Designing a minibinder against Spore-associated protein A

The target is Spore-associated protein A, and the chain used here may be one domain of it.

Target sequence: MRIGRKAASIALALGLGAGGVLGTAAPAAAATYGGECGSGYGVVNSAPIGSLGTVFLTYNNSNGNNCAVAKRNSAGSAVLIEVGLSIYPEGNHWDAYEGDYFTSYAGPVYLNAAGRCVSWMGRISGTEGGDRGTNCG

The site is a surface of strands and adjoining loops, where aromatic side chains lie among acidic ones. The binder is a helical miniprotein of 84 residues.

Starting binder sequence: NFIEDLREVLEEGEPKDQEEAAKVRIAFIFDRYGNSGAIEFLRLNSSSLKKLGYSLEEVRKMSREELREIIERILERREERSAQ

Backbone model:
């Protein structure tokens, strides 16, 4: 490459640097499971809730319970967060559920579904994530 | 159904803080559904109910006032989590 020129590219970038001040902040990191279900529960699945958060499905081998938590990528002013857990097929209901205005997460909610498939969802401000009929062991 | 109706009421109310949200939930449960709504709420929140030392069988026998007190304690715990 000749020329430095980049010097020109550099200078233009500095001009864009003024515009680059308007560059967006990095997106918030995806939520991570923080042990909200308590001792003995380990994550066995997760799904995004759009770009807003993650719903985690956990399981405790000692008691056969599943637990679910729906968690925002970033805490903030309270928004409606919902988490639901059912033995598949769930039909038109949830066997365990929590929904409220939370700053960070909804749940934990618990259901004994050992040996059966589960449906699980998280919902943040109307955006839903999760899966149906998984983790059937 | 109960969950869909509760969601709709909360979204329509657009509560600005946890105290307002709690008022909306209490009114919805007791004014619209009565004791059967309270039992359904507690069934959906059975882990929180168990942590308070109650079973579903016990709460099915309770008065409206007793059910309200238990539900208020569960909602108070949610407010603490939201305040984080």
């Amino acid at each position: 490459m000749r020329i430095g020129r980049k010097a020109a590219s550099i200078a233009l970038a500095l001009g864009l640097g003024a515009g680059g001040v308007l560059g967006t902040a990095a997106p918030a990191a995806a939520a991570t499971y923080g042990g909200e279900c308590g001792s003995g529960y380990g994550v066995v699945n997760s799904a995004p809730i759009g770009s807003l958060g993650t719903v985690f499905l956990t399981y405790n081998n000692s008691n056969g319970n599943n637990c679910a938590v729906a968690k925002r990528n970033s805490a903030g002013s309270a928004v409606l967060i919902e988490v639901g857990l059912s033995i598949y097929p769930e039909g038109n209901h949830w066997d365990a559920y929590e929904g409220d205005y939370f700053t960070s997460y909804a749940g934990p909610v618990y259901l004994n579904a050992a040996g059966r498939c589960v449906s699980w969802m998280g919902r943040i401000s109307g955006t839903e994530g999760g899966d149906r009929g998984t983790n059937c062991g | 159904n109960f969950i869909e109706d509760l969601r709709e009421v909360l979204e329509e109310g657009e509560p600005k803080d946890q105290e307002e949200a709690a008022k909306v939930r209490i009114a919805f449960i007791f004014d619209r559904y009565g004791n059967s709504g309270a039992i359904e709420f507690l069934r959906l929140n059975s882990s929180s109910l168990k942590k308070l030392g109650y079973s579903l069988e016990e709460v099915r026998k309770m008065s409206r006032e007793e059910l309200r007190e238990i539900i208020e304690r569960i909602l108070e715990r949610r407010e603490e989590r939201s305040a984080q």

All structures and binding outcomes here are computed predictions, with no measurements behind them. Each design is made from, and compared with, the parent sequence, meaning the best one so far.

The first design is R43L/R78F. Binder Arg43, in helix 3, hydrogen-bonds to the backbone of target Trp94. Binder Arg78, in helix 6, forms salt bridges with target Glu98 and Asp100, lies against Phe102 and hydrogen-bonds to the Gly99 backbone. The design is predicted to bind much more weakly and is dropped. No reliable bound structure emerges. Hydrophobic side chains cannot supply those polar interactions, a plausible cause, though the effects of the replacements cannot be separated.

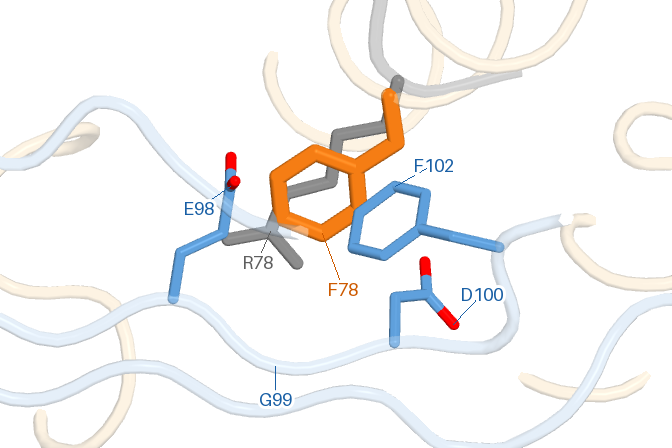
R78F near target Glu98, Gly99, Asp100 and Phe102, with the old side chain gray, the new one orange and target residues blue. The close-ups each come from a single predicted structure, whose polar contacts are dashed; only those that persist from model to model count as bonds in the text.

A21S adds a hydroxyl to a helix 2 alanine that rests against target Tyr101. Predicted binding is about the same, and the parent sequence stays. The serine hydrogen-bonds to target Asp100 in place of the tyrosine contact, apparently an even trade.

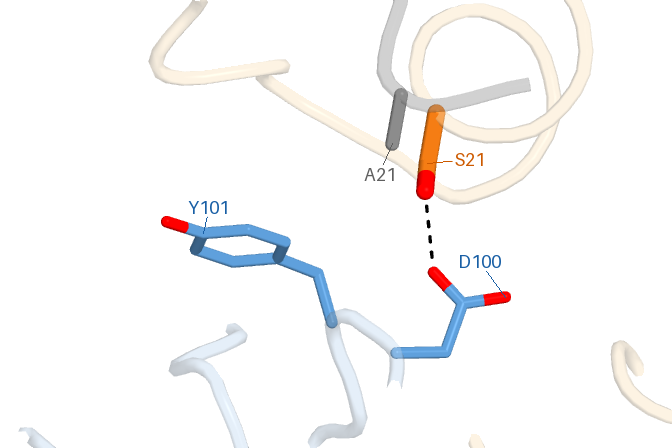
A21S beside target Asp100 and Tyr101.

R43K puts lysine in place of the arginine that bonds to the target's Trp94 backbone. The predicted effect is negative, so arginine remains. The binder's placement becomes uncertain, leaving no contacts to explain the loss. Since lysine is also positive, charge alone does not account for it.

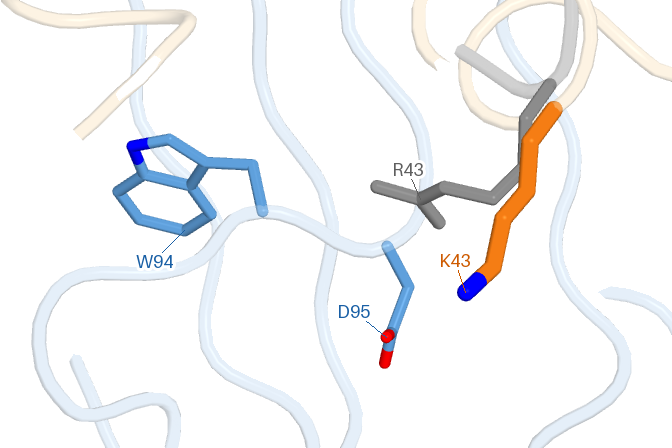
R43K with target Trp94 and Asp95.

R81Q changes a helix 6 arginine that pairs with target Glu98, lies against Phe102 and Tyr105, and hydrogen-bonds to the Gly107 backbone. This design is predicted to bind far more weakly and is set aside. Its complex cannot be modelled with confidence. Glutamine can donate hydrogen bonds, but it is shorter and uncharged, so it probably cannot tie the acid and the neighbouring loop together.

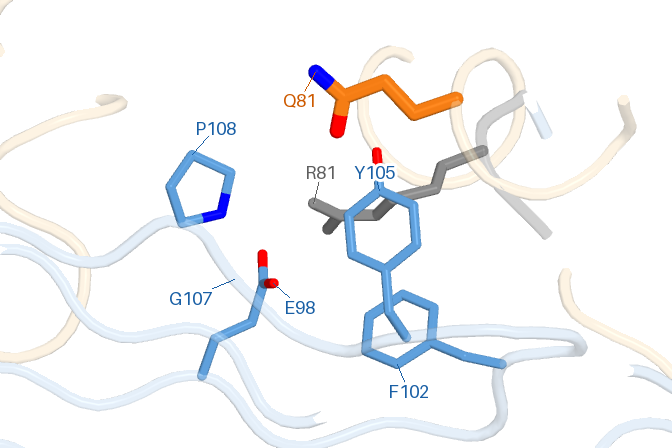
R81Q among target Glu98, Phe102, Tyr105 and Gly107.

In helix 1, L10V shortens a leucine in contact with target Tyr101. The predicted effect is strongly negative, and leucine is kept. There is no dependable model of the interface. Valine may fail to reach the ring, and its branching next to the backbone also suits a helix less well.

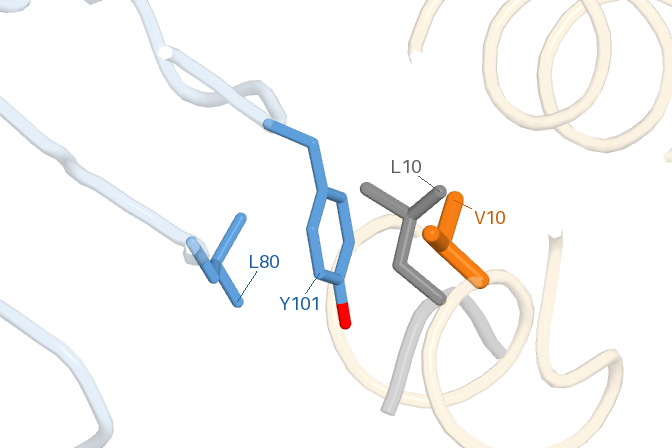
L10V near target Leu80 and Tyr101, with the variant laid onto the parent's pose.

L10I/R81I combines replacements of the leucine on target Tyr101 and the arginine that links target Glu98 to the Gly107 loop. Predicted to bind much more weakly, the pair is discarded. The bound arrangement is unresolved. Losing the arginine's charge is a likely contributor, given R81Q, and the cost of isoleucine at binder position 10 remains unknown.

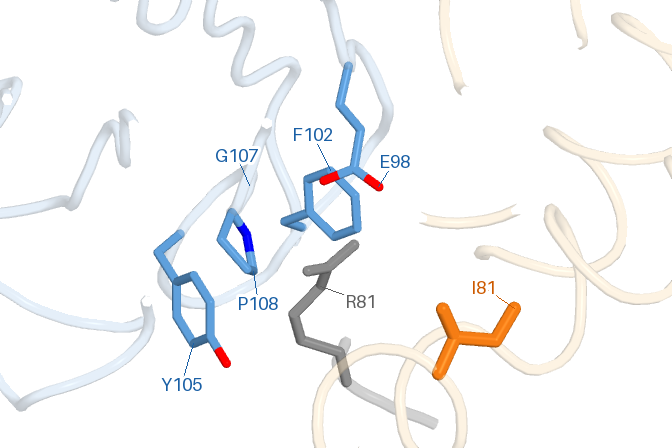
R81I near target Glu98, Phe102, Tyr105 and Gly107, with the variant superposed on the parent's pose.

R25Q/S48P replaces a helix 2 arginine that forms a salt bridge with target Asp100, along with a helix 4 serine that has no lasting contact with the target. The design is predicted to bind much more tightly and becomes the parent sequence. Binder Gln25 hydrogen-bonds to target Asp100, and binder Gln18 now touches and hydrogen-bonds to the same acid, while Pro48 stays off the interface. Neutral donors may fit better around this aspartate, or proline may stiffen the binder in a useful shape. Either replacement, or both, could be responsible.

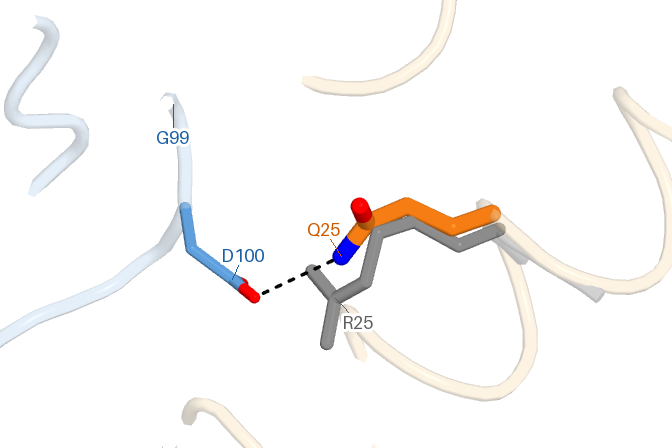
R25Q beside target Gly99 and Asp100.

Next is R7E/Q25V. Binder Arg7, in helix 1, pairs with target Glu82 while lying close to the like-charged target Arg123, and binder Gln25 bonds to target Asp100. The predicted effect is large and negative, so neither replacement is retained. The new Glu7 gains a salt bridge with target Arg123, but both it and binder Glu11 sit near the negative charge of target Glu82. Val25 makes no lasting contact, binder Gln18 shifts from target Asp100 to Tyr101 and Phe102, and binder Ala21 leaves Tyr101. Crowded acids and lost bonds to the aspartate could both contribute.

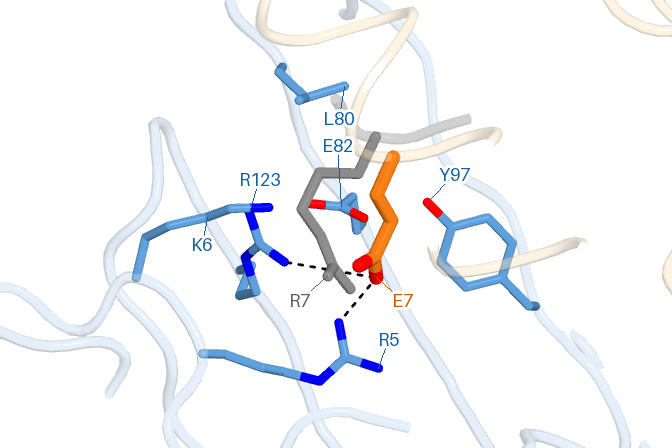
R7E with target Leu80, Glu82, Tyr97 and Arg123.

E14Q/R43N alters a loop glutamate that only grazes target Tyr101 and the arginine bonded to the target's Trp94 backbone. The predicted effect is neutral, and the parent sequence is unchanged. Gln14 still just brushes the tyrosine, Asn43 has no persistent partner, and binder Leu44 loses its backbone hydrogen bond to target Tyr97. Arginine at position 43 thus seems dispensable in this setting, unless E14Q offsets its loss. The contacts do not explain why lysine fares worse in the earlier parent.

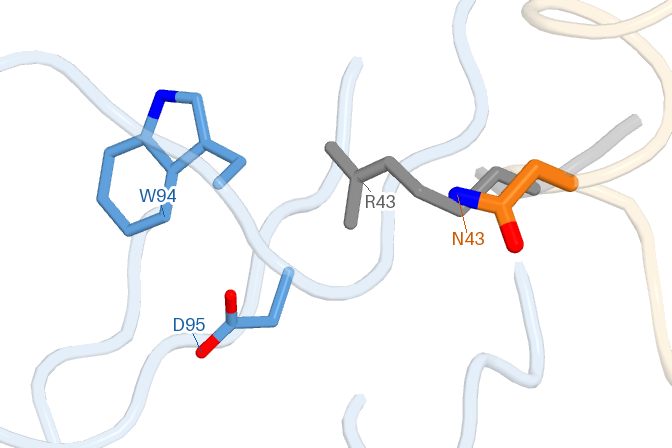
R43N near target Trp94 and Asp95.

R81I, now alone, replaces the arginine that engages target Glu98, Phe102, Tyr105 and Gly107. The design is predicted to bind far more weakly and is not kept. Isoleucine makes no sustained contact. Elsewhere, binder Gln18 moves from target Asp100 to the Tyr101 backbone, and the bond between binder Leu44 and target Tyr97 disappears. A short nonpolar branch seems unable to anchor this end of helix 6.

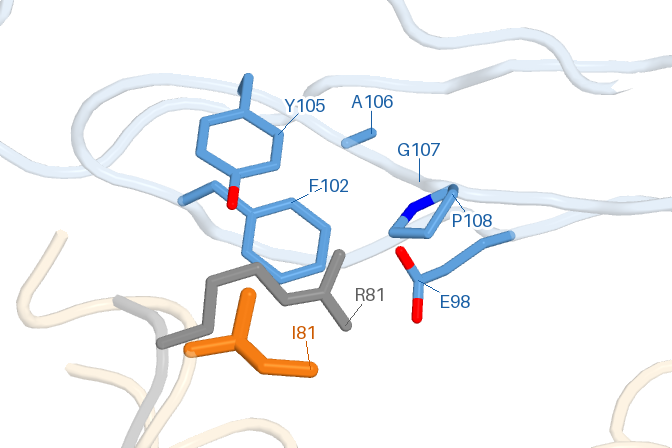
R81I with target Glu98, Phe102, Tyr105 and Gly107.

R81M puts a long, flexible, uncharged side chain in place of the same arginine, beside target Glu98 and the aromatic rings. Again the predicted effect is strongly negative, and arginine stays. Methionine only skims target Tyr105, and binder Leu44 again loses its backbone bond to target Tyr97. Flexibility and hydrophobic surface apparently cannot substitute for charge and hydrogen bonding.

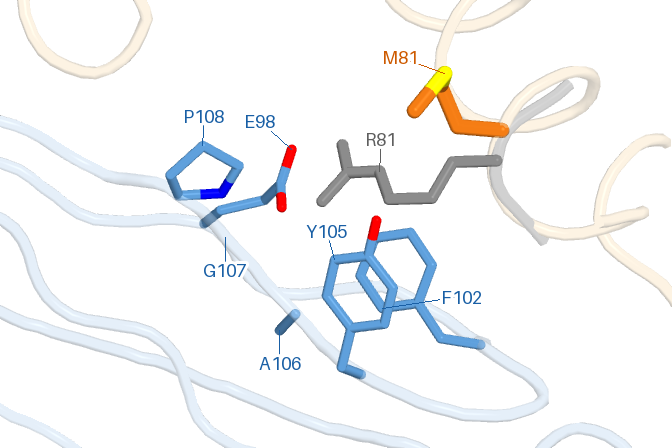
R81M near target Glu98, Phe102, Tyr105 and Gly107.

In L10V/R81Q, the leucine being replaced both touches target Tyr101 and bonds to it through its own backbone, while the arginine pairs with target Glu98. The combination is predicted to bind much more weakly and is dropped. No trustworthy complex is obtained. Each replacement is unfavorable alone in the starting sequence, and R25Q/S48P evidently does not rescue them together.

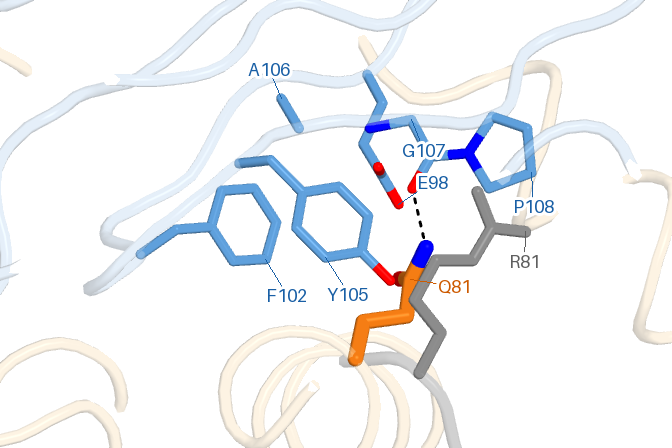
R81Q beside target Glu98, Phe102, Tyr105 and Gly107.

V9A trims a helix 1 valine that has no regular contact with the target. Predicted binding is essentially unchanged, so valine remains. Alanine also stays clear of the target, and binder Leu10 loses its backbone hydrogen bond to target Tyr101. That bond may matter less than the leucine's side chain.

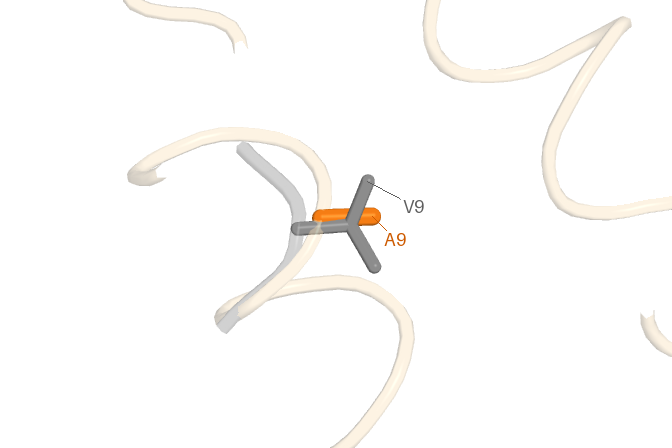
V9A, with no target residue close enough to be drawn.

I3V removes a methyl group from a helix 1 residue that sits against target Trp94 and Tyr97. This design is predicted to bind more tightly, and it becomes the parent sequence. Valine still touches both rings. Binder Leu44 now rests against them too, and binder Arg43 gains a salt bridge with target Asp95. The smaller side chain probably lets helix 3 settle closer to the target strand.

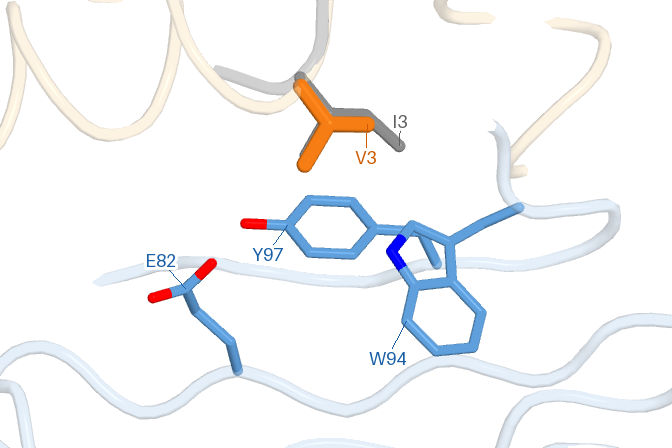
I3V with target Glu82, Trp94 and Tyr97.

R81F introduces an aromatic ring where the arginine meets target Phe102 and Tyr105 and bonds to Glu98 and Gly107. The predicted effect is heavily negative, leaving the parent sequence in place. Phenylalanine finds no stable contact despite the aromatic neighbours, and binder Leu44 loses its contact with target Trp94 and its backbone bond to Tyr97. Together with glutamine, isoleucine and methionine, this suggests that the position needs a long, positively charged hydrogen-bond donor.

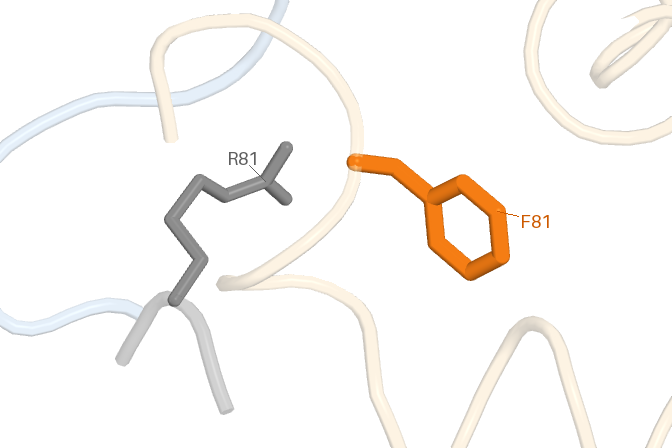
R81F, with the old binder laid onto the new pose and no target residue near enough to be drawn.

Q25E turns the amide that hydrogen-bonds to target Asp100 into an acid. The design is predicted to bind about as tightly as the parent sequence, which is retained. Glu25 lies near the aspartate's like charge, and binder Leu10 loses a contact with target Leu80. The contacts do not explain this tolerance, but it suggests that the glutamine's hydrogen bond is not the main source of the gain from R25Q/S48P.

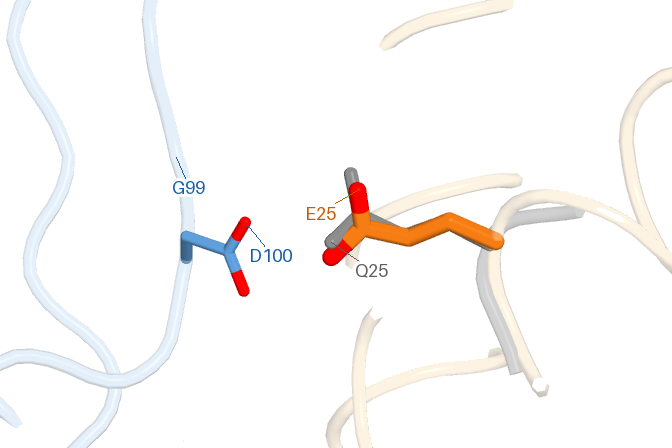
Q25E next to target Gly99 and Asp100.

V3L lengthens the side chain lying against target Trp94 and Tyr97. A large negative effect is predicted, and valine is kept. Leucine touches only the tyrosine, binder Arg43 loses its salt bridge with target Asp95, and binder Leu44 loses contact with target Ala96. With valine favored over both isoleucine and leucine, the likely explanation is a tight space in which extra bulk holds helix 3 away.

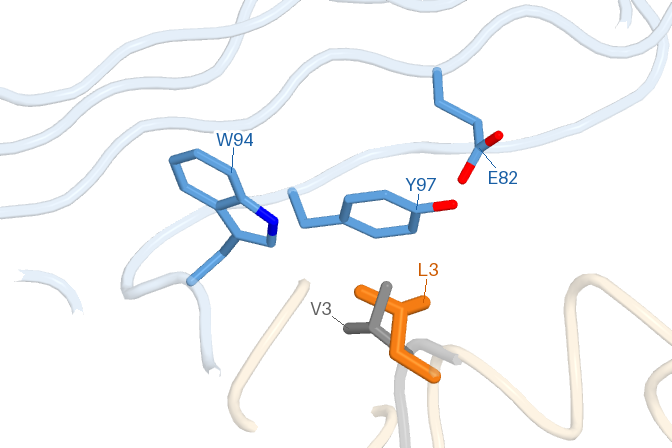
V3L near target Glu82, Trp94 and Tyr97.

Q18L replaces the helix 2 glutamine that touches and hydrogen-bonds to target Asp100. The predicted effect is positive, and the replacement is carried forward. Leucine lies across target Asp100, Tyr101 and Phe102. Some packing is lost elsewhere: binder Leu44 with target Ala96, binder Arg78 with target Asp100, and binder Arg81 with target Phe102. Covering the aromatic patch with a nonpolar side chain appears to outweigh these losses and the missing hydrogen bond.

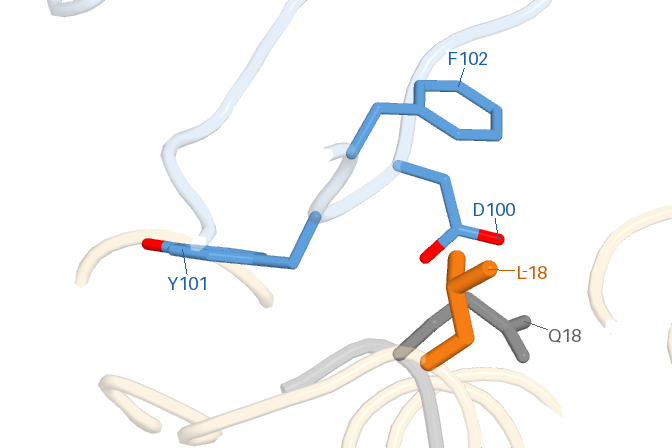
Q18L with target Asp100, Tyr101 and Phe102.

The best design overall is I3V/Q18L/R25Q/S48P, which is predicted to bind much more tightly than the starting sequence and has a confidently modelled interface.

Final binder sequence: NFVEDLREVLEEGEPKDLEEAAKVQIAFIFDRYGNSGAIEFLRLNSSPLKKLGYSLEEVRKMSREELREIIERILERREERSAQ

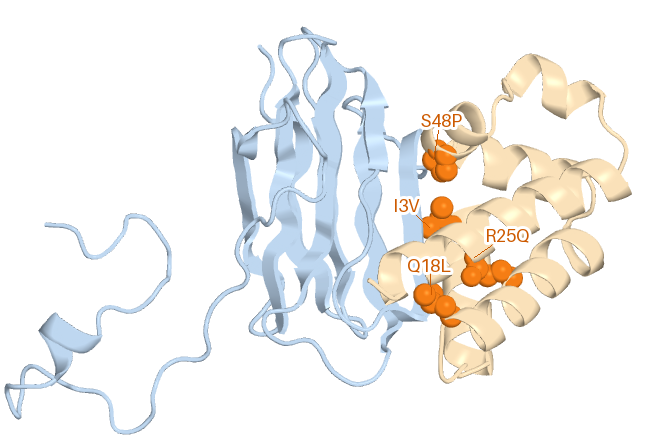
The whole final complex, with the target pale blue, the binder pale orange and side chains that differ from the start as orange spheres.

The predictions favor a binder that covers this target's aromatic patches with well-fitted aliphatic side chains. That means a compact valine at binder position 3 against target Trp94 and Tyr97, with binder Leu44 alongside, leucine at position 10 against target Leu80 and Tyr101, and leucine at position 18 over target Tyr101 and Phe102. The clearest polar preference is for arginine at binder position 81, reaching target Glu98 and the Gly107 backbone. Binder Arg78 and Arg7 also pair with target acids and look worth keeping, although each is changed only alongside another residue. Gln25 and Pro48 are favored as a pair, and binder positions 9, 14, 21 and 25 show some tolerance.

The predictions argue against an uncharged residue at binder position 81, shortening position 10 to valine, enlarging position 3 to leucine, and lysine at position 43. More tentatively, they also disfavor crowding binder acids around target Glu82.